Student: The target is the chaperone NapD from Oryzomicrobium.

Target sequence: MNLASLVVRAQPAKMAVLRDALLAIPGTEIHAETEDGRMIVTLEDTPEQPVSAALTRVQQLEPVICVTLAYEHTEIEAASADASPLSAAAPASGATPESARKIQEA

Starting nanobody, numbered sequentially: QVQLQESGGGLVQAGGSLRLSCATSTHNISNYHMAWFRQAPGKEREFVAVLIKIVGYTDYANSVKNRFTISRDNAKNTVYLQMNSLKPEDTAVYYCAASSRRLESFSDSEFDNWGQGTQVTVSS

In silico complex, binder last:
């Protein structure tokens, strides 16, 4: 039901360790990696744990430098507030939802 | 096989704008990472922009950052590349690409579905 879209940052040398640790968290999917140490990830509710618990586990992983929510590259970014694109832009469907999930810094 | 069709290329003056489109009738593009690449004569094909499925995360080559914007219209099953402040060095054939699997990088080897390309020419 609930979904969080994240950019997870780590040192490039620790990306393999980060990948293994993320894949061990239920409800986690890695969609893309970059050479400069970013992973584009979704977390979703599972019967075992809610997204909020999974997010906490991700933030606590040793290789993780920081976690930010994904957000649309066009505008919304001026604010890092609770009205993040993740919570508000979740899909009424249509053109906005996928692109509106860009993360602002938490 | 995803059949991708680019359009919107043409001749434009430096400083101008152009919007490329990439559409398919065979598959739902929301299930794919979508990207634009370009190839100038005598050069290797290079990454321009990507839009990550589900998340909607976008990234760009440094040479086009803040000038180009990738976007998607799911109702039209179409991906766009808005190109602003065009420069002569942006002259190339632009290709739309798609992949359904996790991307380990944004290199062209990560993408297995390609359009035939559309020419963009920027005159000085």
């Amino acid at each position: 039901m609930n979904l969080a879209s994240l950019v997870v940052r780590a040192q490039p040398a620790k990306m393999a360790v980060l990948r293994d640790a993320l894949l061990a968290i239920p409800g986690t999917e890695i969609h893309a990696e970059t050479e400069d140490g970013r992973m584009i990830v979704t977390l979703e509710d599972t019967p075992e744990q809610p997204v909020s618990a999974a997010l906490t586990r991700v933030q606590q992983l040793e290789p993780v430098i920081c976690v930010t929510l994904a957000y649309e590259h066009t505008e919304i970014e001026a604010a890092s507030a609770d009205a993040s694109p993740l919570s508000a832009a979740a899909p009424a469907s249509g053109a906005t939802p996928e692109s509106a999930r860009k993360i602002q810094e938490a | 096989q995803v059949q991708l069709q680019e359009s919107g290329g043409g001749l434009v003056q430096a400083g101008g704008s152009l919007r490329l489109s990439c559409a398919t009738s065979t598959h739902n593009i929301s299930n794919y990472h979508m990207a634009w690449f370009r190839q100038a004569p005598g050069k290797e094909r290079e990454f321009v922009a990507v839009l990550i499925k589900i998340v909607g995360y976008t990234d760009y080559a440094n040479s086009v950052k803040n000038r180009f914007t990738i976007s998607r219209d799911n109702a039209k099953n179409t991906v766009y590349l808005q190109m602003n402040s065009l420069k002569p060095e942006d002259t190339a054939v632009y290709y739309c690409a798609a992949s359904s699997r996790r991307l380990e990088s944004f290199s062209d080897s990560e993408f297995d579905n390609w359009g035939q390309g559309t020419q963009v020419t920027v005159s000085s």

All structures here are computer models, and every binding outcome is predicted from them rather than measured.

What does V55A in the binder's CDR2 do?

Tutor: Computed binding goes up. Valine rests against target S5, H31 and I40, whereas alanine makes a backbone hydrogen bond to S5. The pose shifts, and binder I52 reaches target I40. A smaller side chain may let the loop settle closer to these strands. This mutant becomes the baseline.

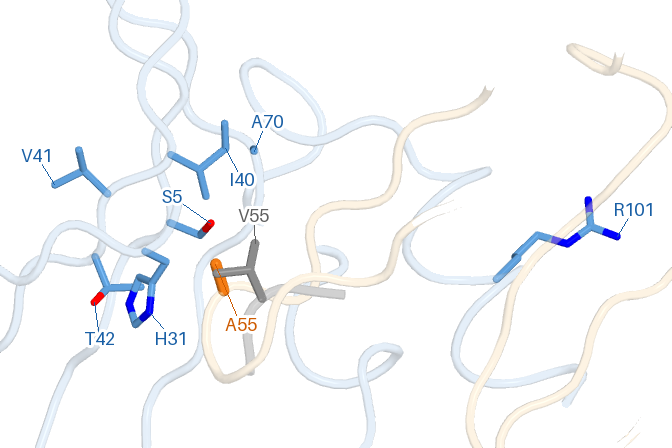
V55A near target S5, H31 and I40, with the old side chain gray, the new one orange and target residues blue. These views use one predicted model apiece and draw its polar contacts as dashes; the text goes by what most predictions agree on, which may be fewer bonds.

Student: What about L103T in CDR3?

Tutor: It sends computed binding sharply down, with no reliable placement for the binder. Leucine lies against target A32 while its backbone hydrogen-bonds to the backbone of target H31 and E33. Threonine is shorter and more polar, so it may lose the nonpolar fit that supports this pairing. We keep leucine.

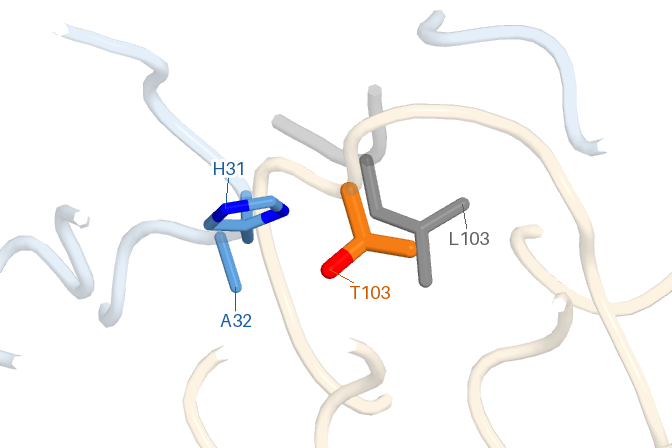
L103T beside target H31 and A32.

Student: And N28V in CDR1 with K53R in CDR2?

Tutor: Computed binding rises, and both enter the baseline. Position 28 has no steady contact either way. Lysine 53 only grazes target H31, but arginine lies against it, hydrogen-bonds to it and forms a salt bridge with target E29. Its long reach and broad charged tip probably help, though the mutations aren't tested separately. As the pose shifts, binder I52 and I54 lose packing against H31, and A55 loses its bond to target S5.

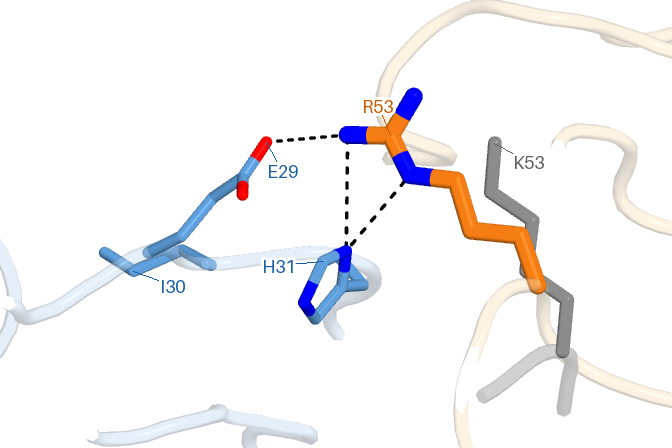
K53R with target E29, I30 and H31.

Student: Suppose we combine R53K with R102Y and F106V in CDR3.

Tutor: Computed binding drops steeply, and no convincing complex forms. Besides undoing arginine 53, this removes R102, which lies along target I30 and H31 and pairs with E33, and shrinks the side chain touching target T34. Any of these could matter, and none is kept.

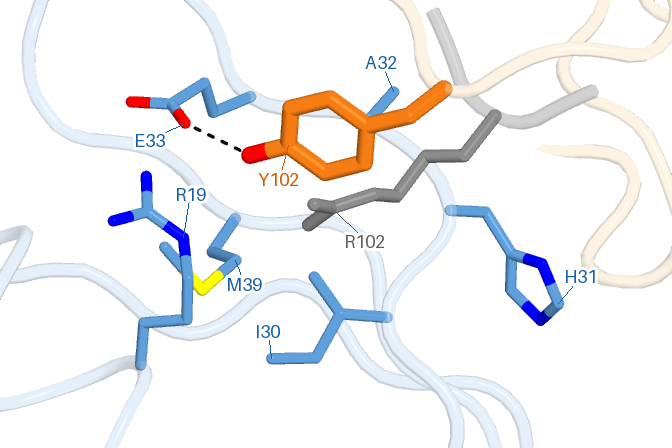
R102Y near target R19, I30, H31 and E33.

Student: How does Y57F in CDR2 fare?

Tutor: Computed binding goes down, so tyrosine stays. Phenylalanine still covers target V7 and I40, and touches P91 in a shifted pose, but lacks the hydroxyl that bonds to target R38. That bond seems useful while an aromatic ring sits here.

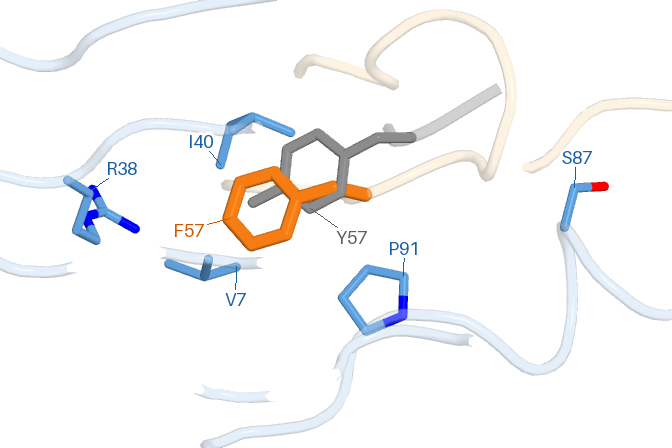
Y57F among target V7, R38, I40 and P91.

Student: What happens with I52Y, Y57K and D59E, all in CDR2?

Tutor: There is a large fall in computed binding, and the binder's position becomes uncertain. In the baseline, I52 touches target A32 and I40, Y57 covers V7 and I40, and D59 forms a salt bridge with R38. Tyrosine may crowd the first site, while lysine brings positive charge to a nonpolar patch near an arginine. We can't apportion the loss, and the baseline stands.

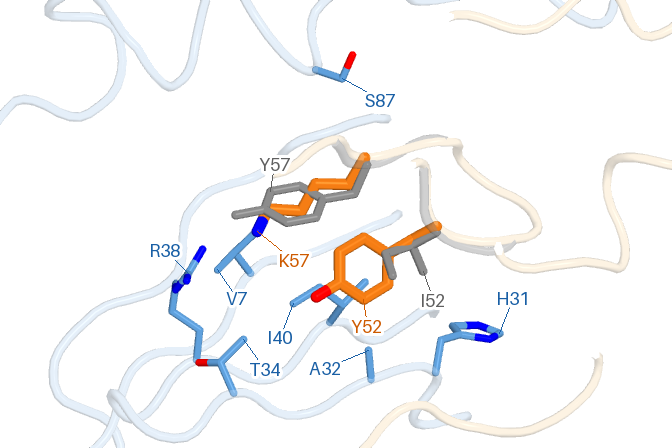
Y57K and I52Y laid onto the earlier pose, near target V7, A32, R38 and I40.

Student: And D59E with I54L, also in CDR2?

Tutor: Computed binding goes far down, so both are dropped. Isoleucine 54 only brushes target L3 and H31, leucine makes fuller contact with H31, and glutamate keeps the salt bridge to target R38. The pose moves, but these contacts don't explain the loss.

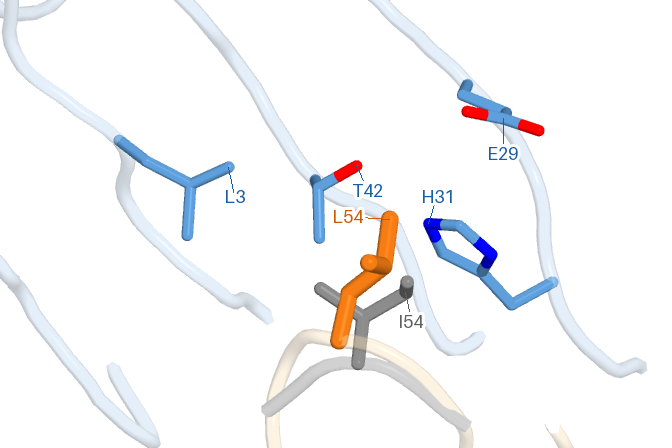
I54L near target L3, E29, H31 and T42.

Student: What does H33G in CDR1 do?

Tutor: It takes computed binding down a long way. The binder's histidine rests against target H31 and hydrogen-bonds to its backbone, while glycine makes no steady contact. In the shifted pose, binder R53 also loses its salt bridge to E29 and its hydrogen bond to H31, and I52 leaves target A32. Binder I52, I54 and A55 regain earlier contacts, apparently without compensating. Histidine seems to hold its neighbours in position, and it stays.

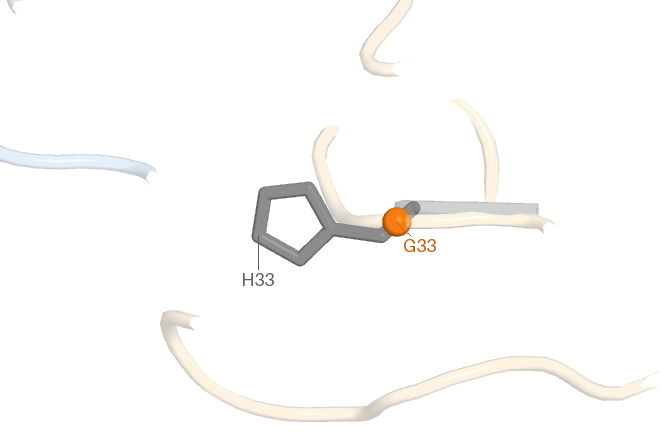
H33G, with the old binder laid onto the new pose and no target residue close enough to draw.

Student: What about H33R together with D59I?

Tutor: Computed binding falls heavily, leaving no dependable pose. Arginine may not reproduce histidine's compact fit against target H31, and isoleucine cannot form a salt bridge with target R38. Either could be responsible, and neither is kept.

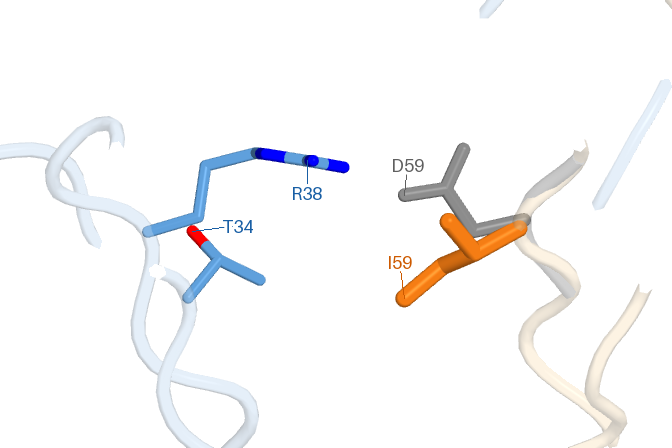
D59I laid onto the earlier pose, near target T34 and R38.

Student: How about G56L in CDR2 with L103F and F106L?

Tutor: Down goes computed binding, by a wide margin, and the model cannot settle on a complex. Glycine 56 has no steady contact here, but may permit a turn that leucine resists. The other mutations reshape the side chains against target A32 and T34, so staying hydrophobic may not be enough. The baseline is unchanged.

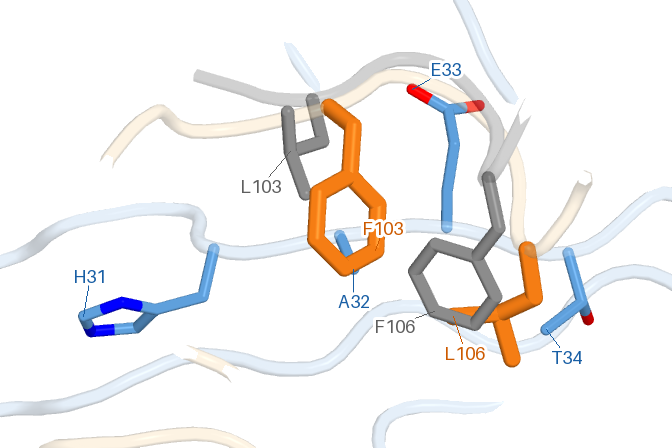
L103F and F106L along target H31, A32, E33 and T34.

Student: And Y57V with R101T and F106W?

Tutor: Computed binding goes up, and all three join the baseline. Valine 57 gives up tyrosine's bond to target R38, keeps V7 and I40, and adds I76. Tryptophan's larger ring covers target A32 as well as T34. Position 101 has no steady contact before or after.

The pose shifts too. Binder I54 meets target H31 and T42, and the backbone of A55 bonds to that of target E72. Binder D59 loses its salt bridge with R38 and sits against I76. A smaller residue at 57 may let CDR2 approach the target loop around E72, but no single mutation can be credited.

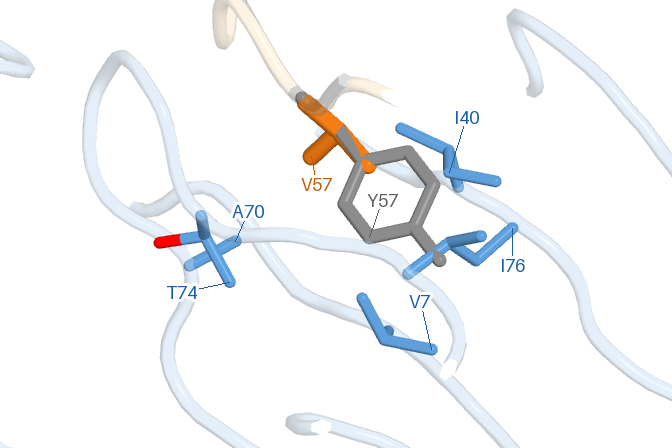
Y57V near target V7, I40, T74 and I76, with the old binder laid onto the new pose.

Student: What comes of V28D, A55V and T101G?

Tutor: A large drop in computed binding, so we keep none. Position 28 still makes no steady contact, and glycine 101 only skims target H31. Valine 55 touches target S5 and I40, but the backbone bond to E72 disappears, as does the one from binder G56 to target H73. Binder D59 regains R38 in this shifted pose. The result fits the earlier preference for alanine at 55, though the other mutations may contribute.

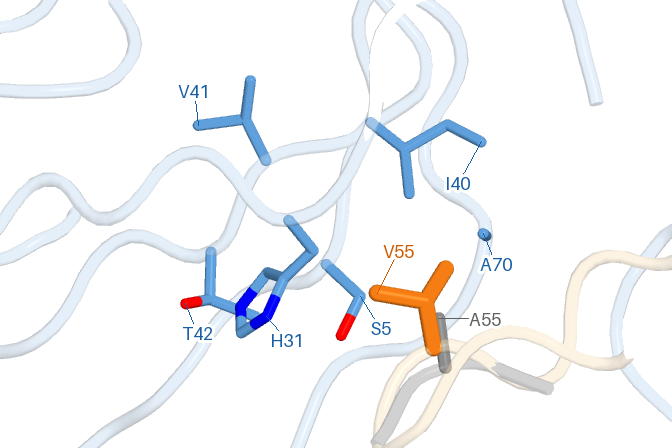
A55V near target S5, H31 and I40, with the old binder laid onto the new pose.

Student: What about N31D in CDR1 with R102L?

Tutor: Computed binding goes down, and the baseline stays. Binder position 31 has no steady contact in either form. Leucine 102 avoids arginine's like-charge encounter with target R19, but keeps only I30, losing H31 and the E33 salt bridge. The pose shifts, and binder A55 loses target E72. Arginine's contacts may be worth more than the repulsion costs.

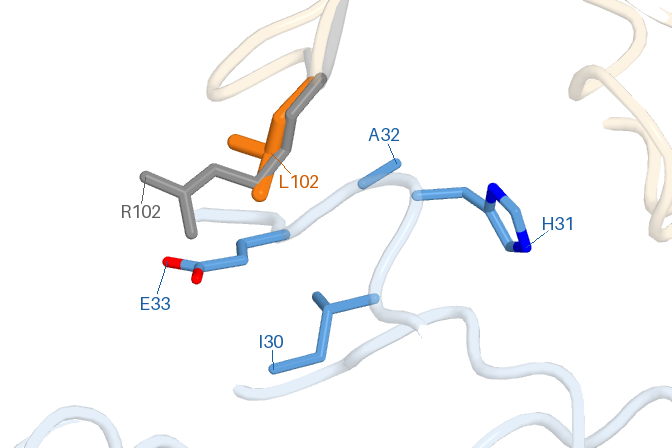
R102L beside target I30, H31 and E33, with the old binder laid onto the new pose.

Student: And I52W with G56F?

Tutor: Computed binding plunges, with no trustworthy pose, so both are discarded. Isoleucine 52 fits against target A32 and I40, and glycine 56 pairs its backbone with target H73. Large rings probably crowd one or both sites.

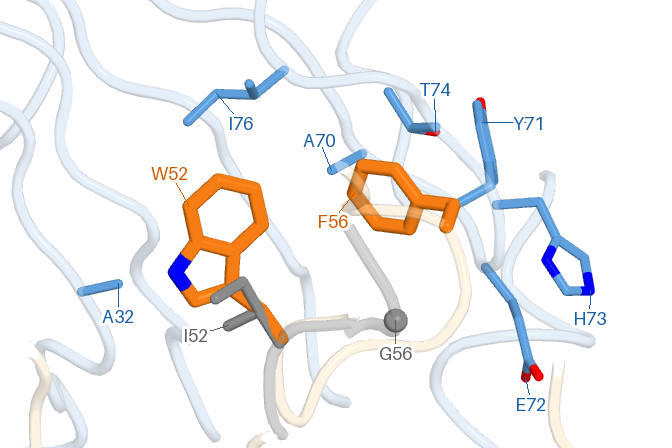
G56F and I52W laid onto the earlier pose, near target A32, E72, H73 and T74.

Student: How do R102K and E104A in CDR3 do?

Tutor: They bring computed binding down, and neither is kept. Lysine retains arginine's contacts with target I30, H31 and E33, still close to R19, and position 104 only grazes E33 either way. Those local contacts don't explain the decline. The pose shift may: binder I52, I54 and A55 lose target A32, T42 and E72 respectively, although D59 recovers R38.

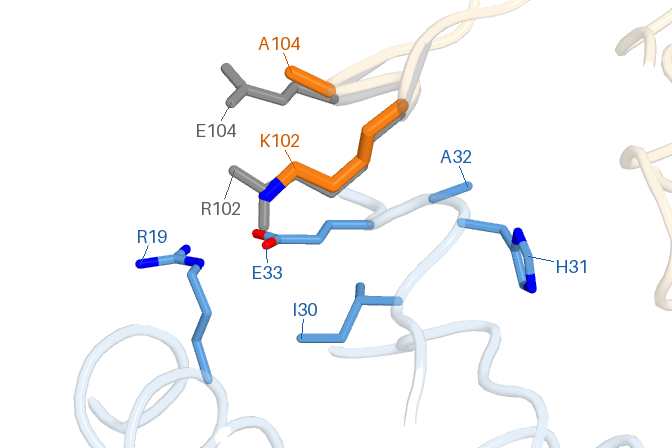
R102K and E104A near target R19, I30, H31 and E33.

Student: What does D59Q do alone?

Tutor: Computed binding goes down sharply, and the binder has no clear placement. Aspartate touches target I76 here without a salt bridge to R38. Its short length or its charge may help seat CDR2, but the contacts don't say which. Aspartate stays.

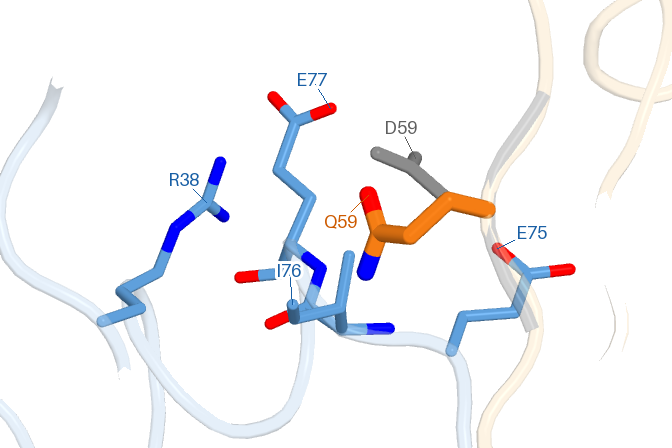
D59Q laid onto the earlier pose, near target R38, E75, I76 and E77.

Student: And T58I in CDR2 with D59S?

Tutor: Computed binding sinks far below the baseline, with no credible complex. Threonine 58 lies against target H73 and makes backbone bonds with T74 and I76. Isoleucine is bulkier and lacks the hydroxyl, which might disturb that fit, while serine removes the aspartate next door. Neither is carried forward.

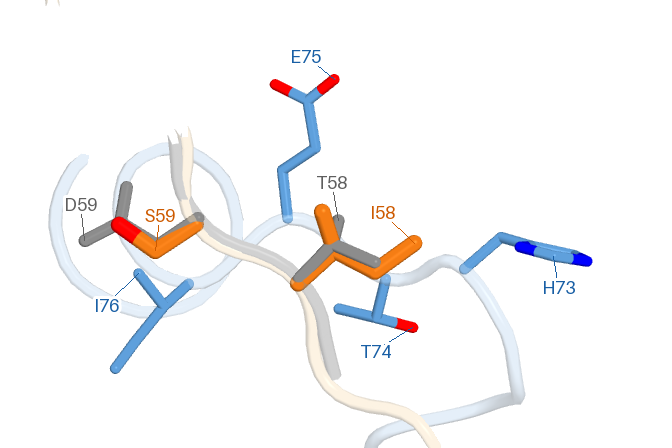
T58I and D59S laid onto the earlier pose, along target H73, T74, E75 and I76.

Student: What about N31K, I54G and L103I?

Tutor: The fall in computed binding is large, and the pose is unresolved. Binder N31 has no steady contact to lose, but glycine removes the side chain against target H31 and T42. Isoleucine 103 branches close to the backbone, which may upset the pairing with target H31 and E33. The causes can't be separated, and the baseline stands.

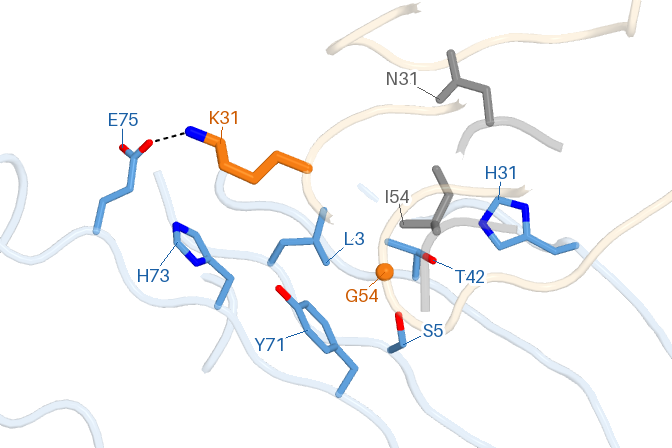
I54G and N31K near target L3, S5, H31 and T42.

Student: Which design comes out best overall?

Tutor: The one carrying N28V, K53R, V55A, Y57V, R101T and F106W. Its computed binding is far above the starting design's, though its modelled interface is only moderately certain.

Final sequence: QVQLQESGGGLVQAGGSLRLSCATSTHVISNYHMAWFRQAPGKEREFVAVLIRIAGVTDYANSVKNRFTISRDNAKNTVYLQMNSLKPEDTAVYYCAASSTRLESWSDSEFDNWGQGTQVTVSS

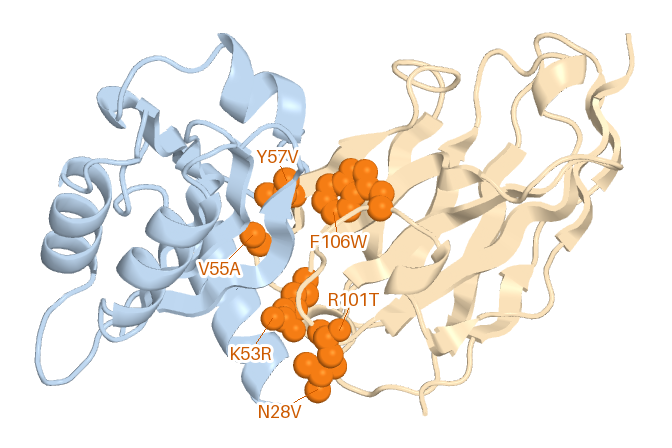
The final complex, with the target pale blue, the binder pale orange and side chains that differ from the start as orange spheres.

Student: So what does this target want from a binder?

Tutor: The predictions favor a grip on two regions. Along the target strand from E29 to T34, they favor binder H33 against H31, arginines at 53 and 102 pairing with E29 and E33, leucine at 103 with its backbone bonded to the strand, and an aromatic at 106 over T34.

The other region spans target V7, I40, T42 and E72 to E77. Here they favor moderate nonpolar side chains at binder 52, 54 and 57, small A55 and G56, and T58 beside D59, with 55, 56 and 58 bonding through their backbones. Framework Y60, K65, S71 and R72 extend this contact, with K65 and R72 forming salt bridges to target E77 and E72, though none is tested by mutation.

The predictions argue against replacing binder H33, L103 or D59 and, less directly, against bulk at 52, 55 or 56. They also warn against chasing the salt bridge to target R38, which returns in several mutants with lower computed binding, while the best design does without it.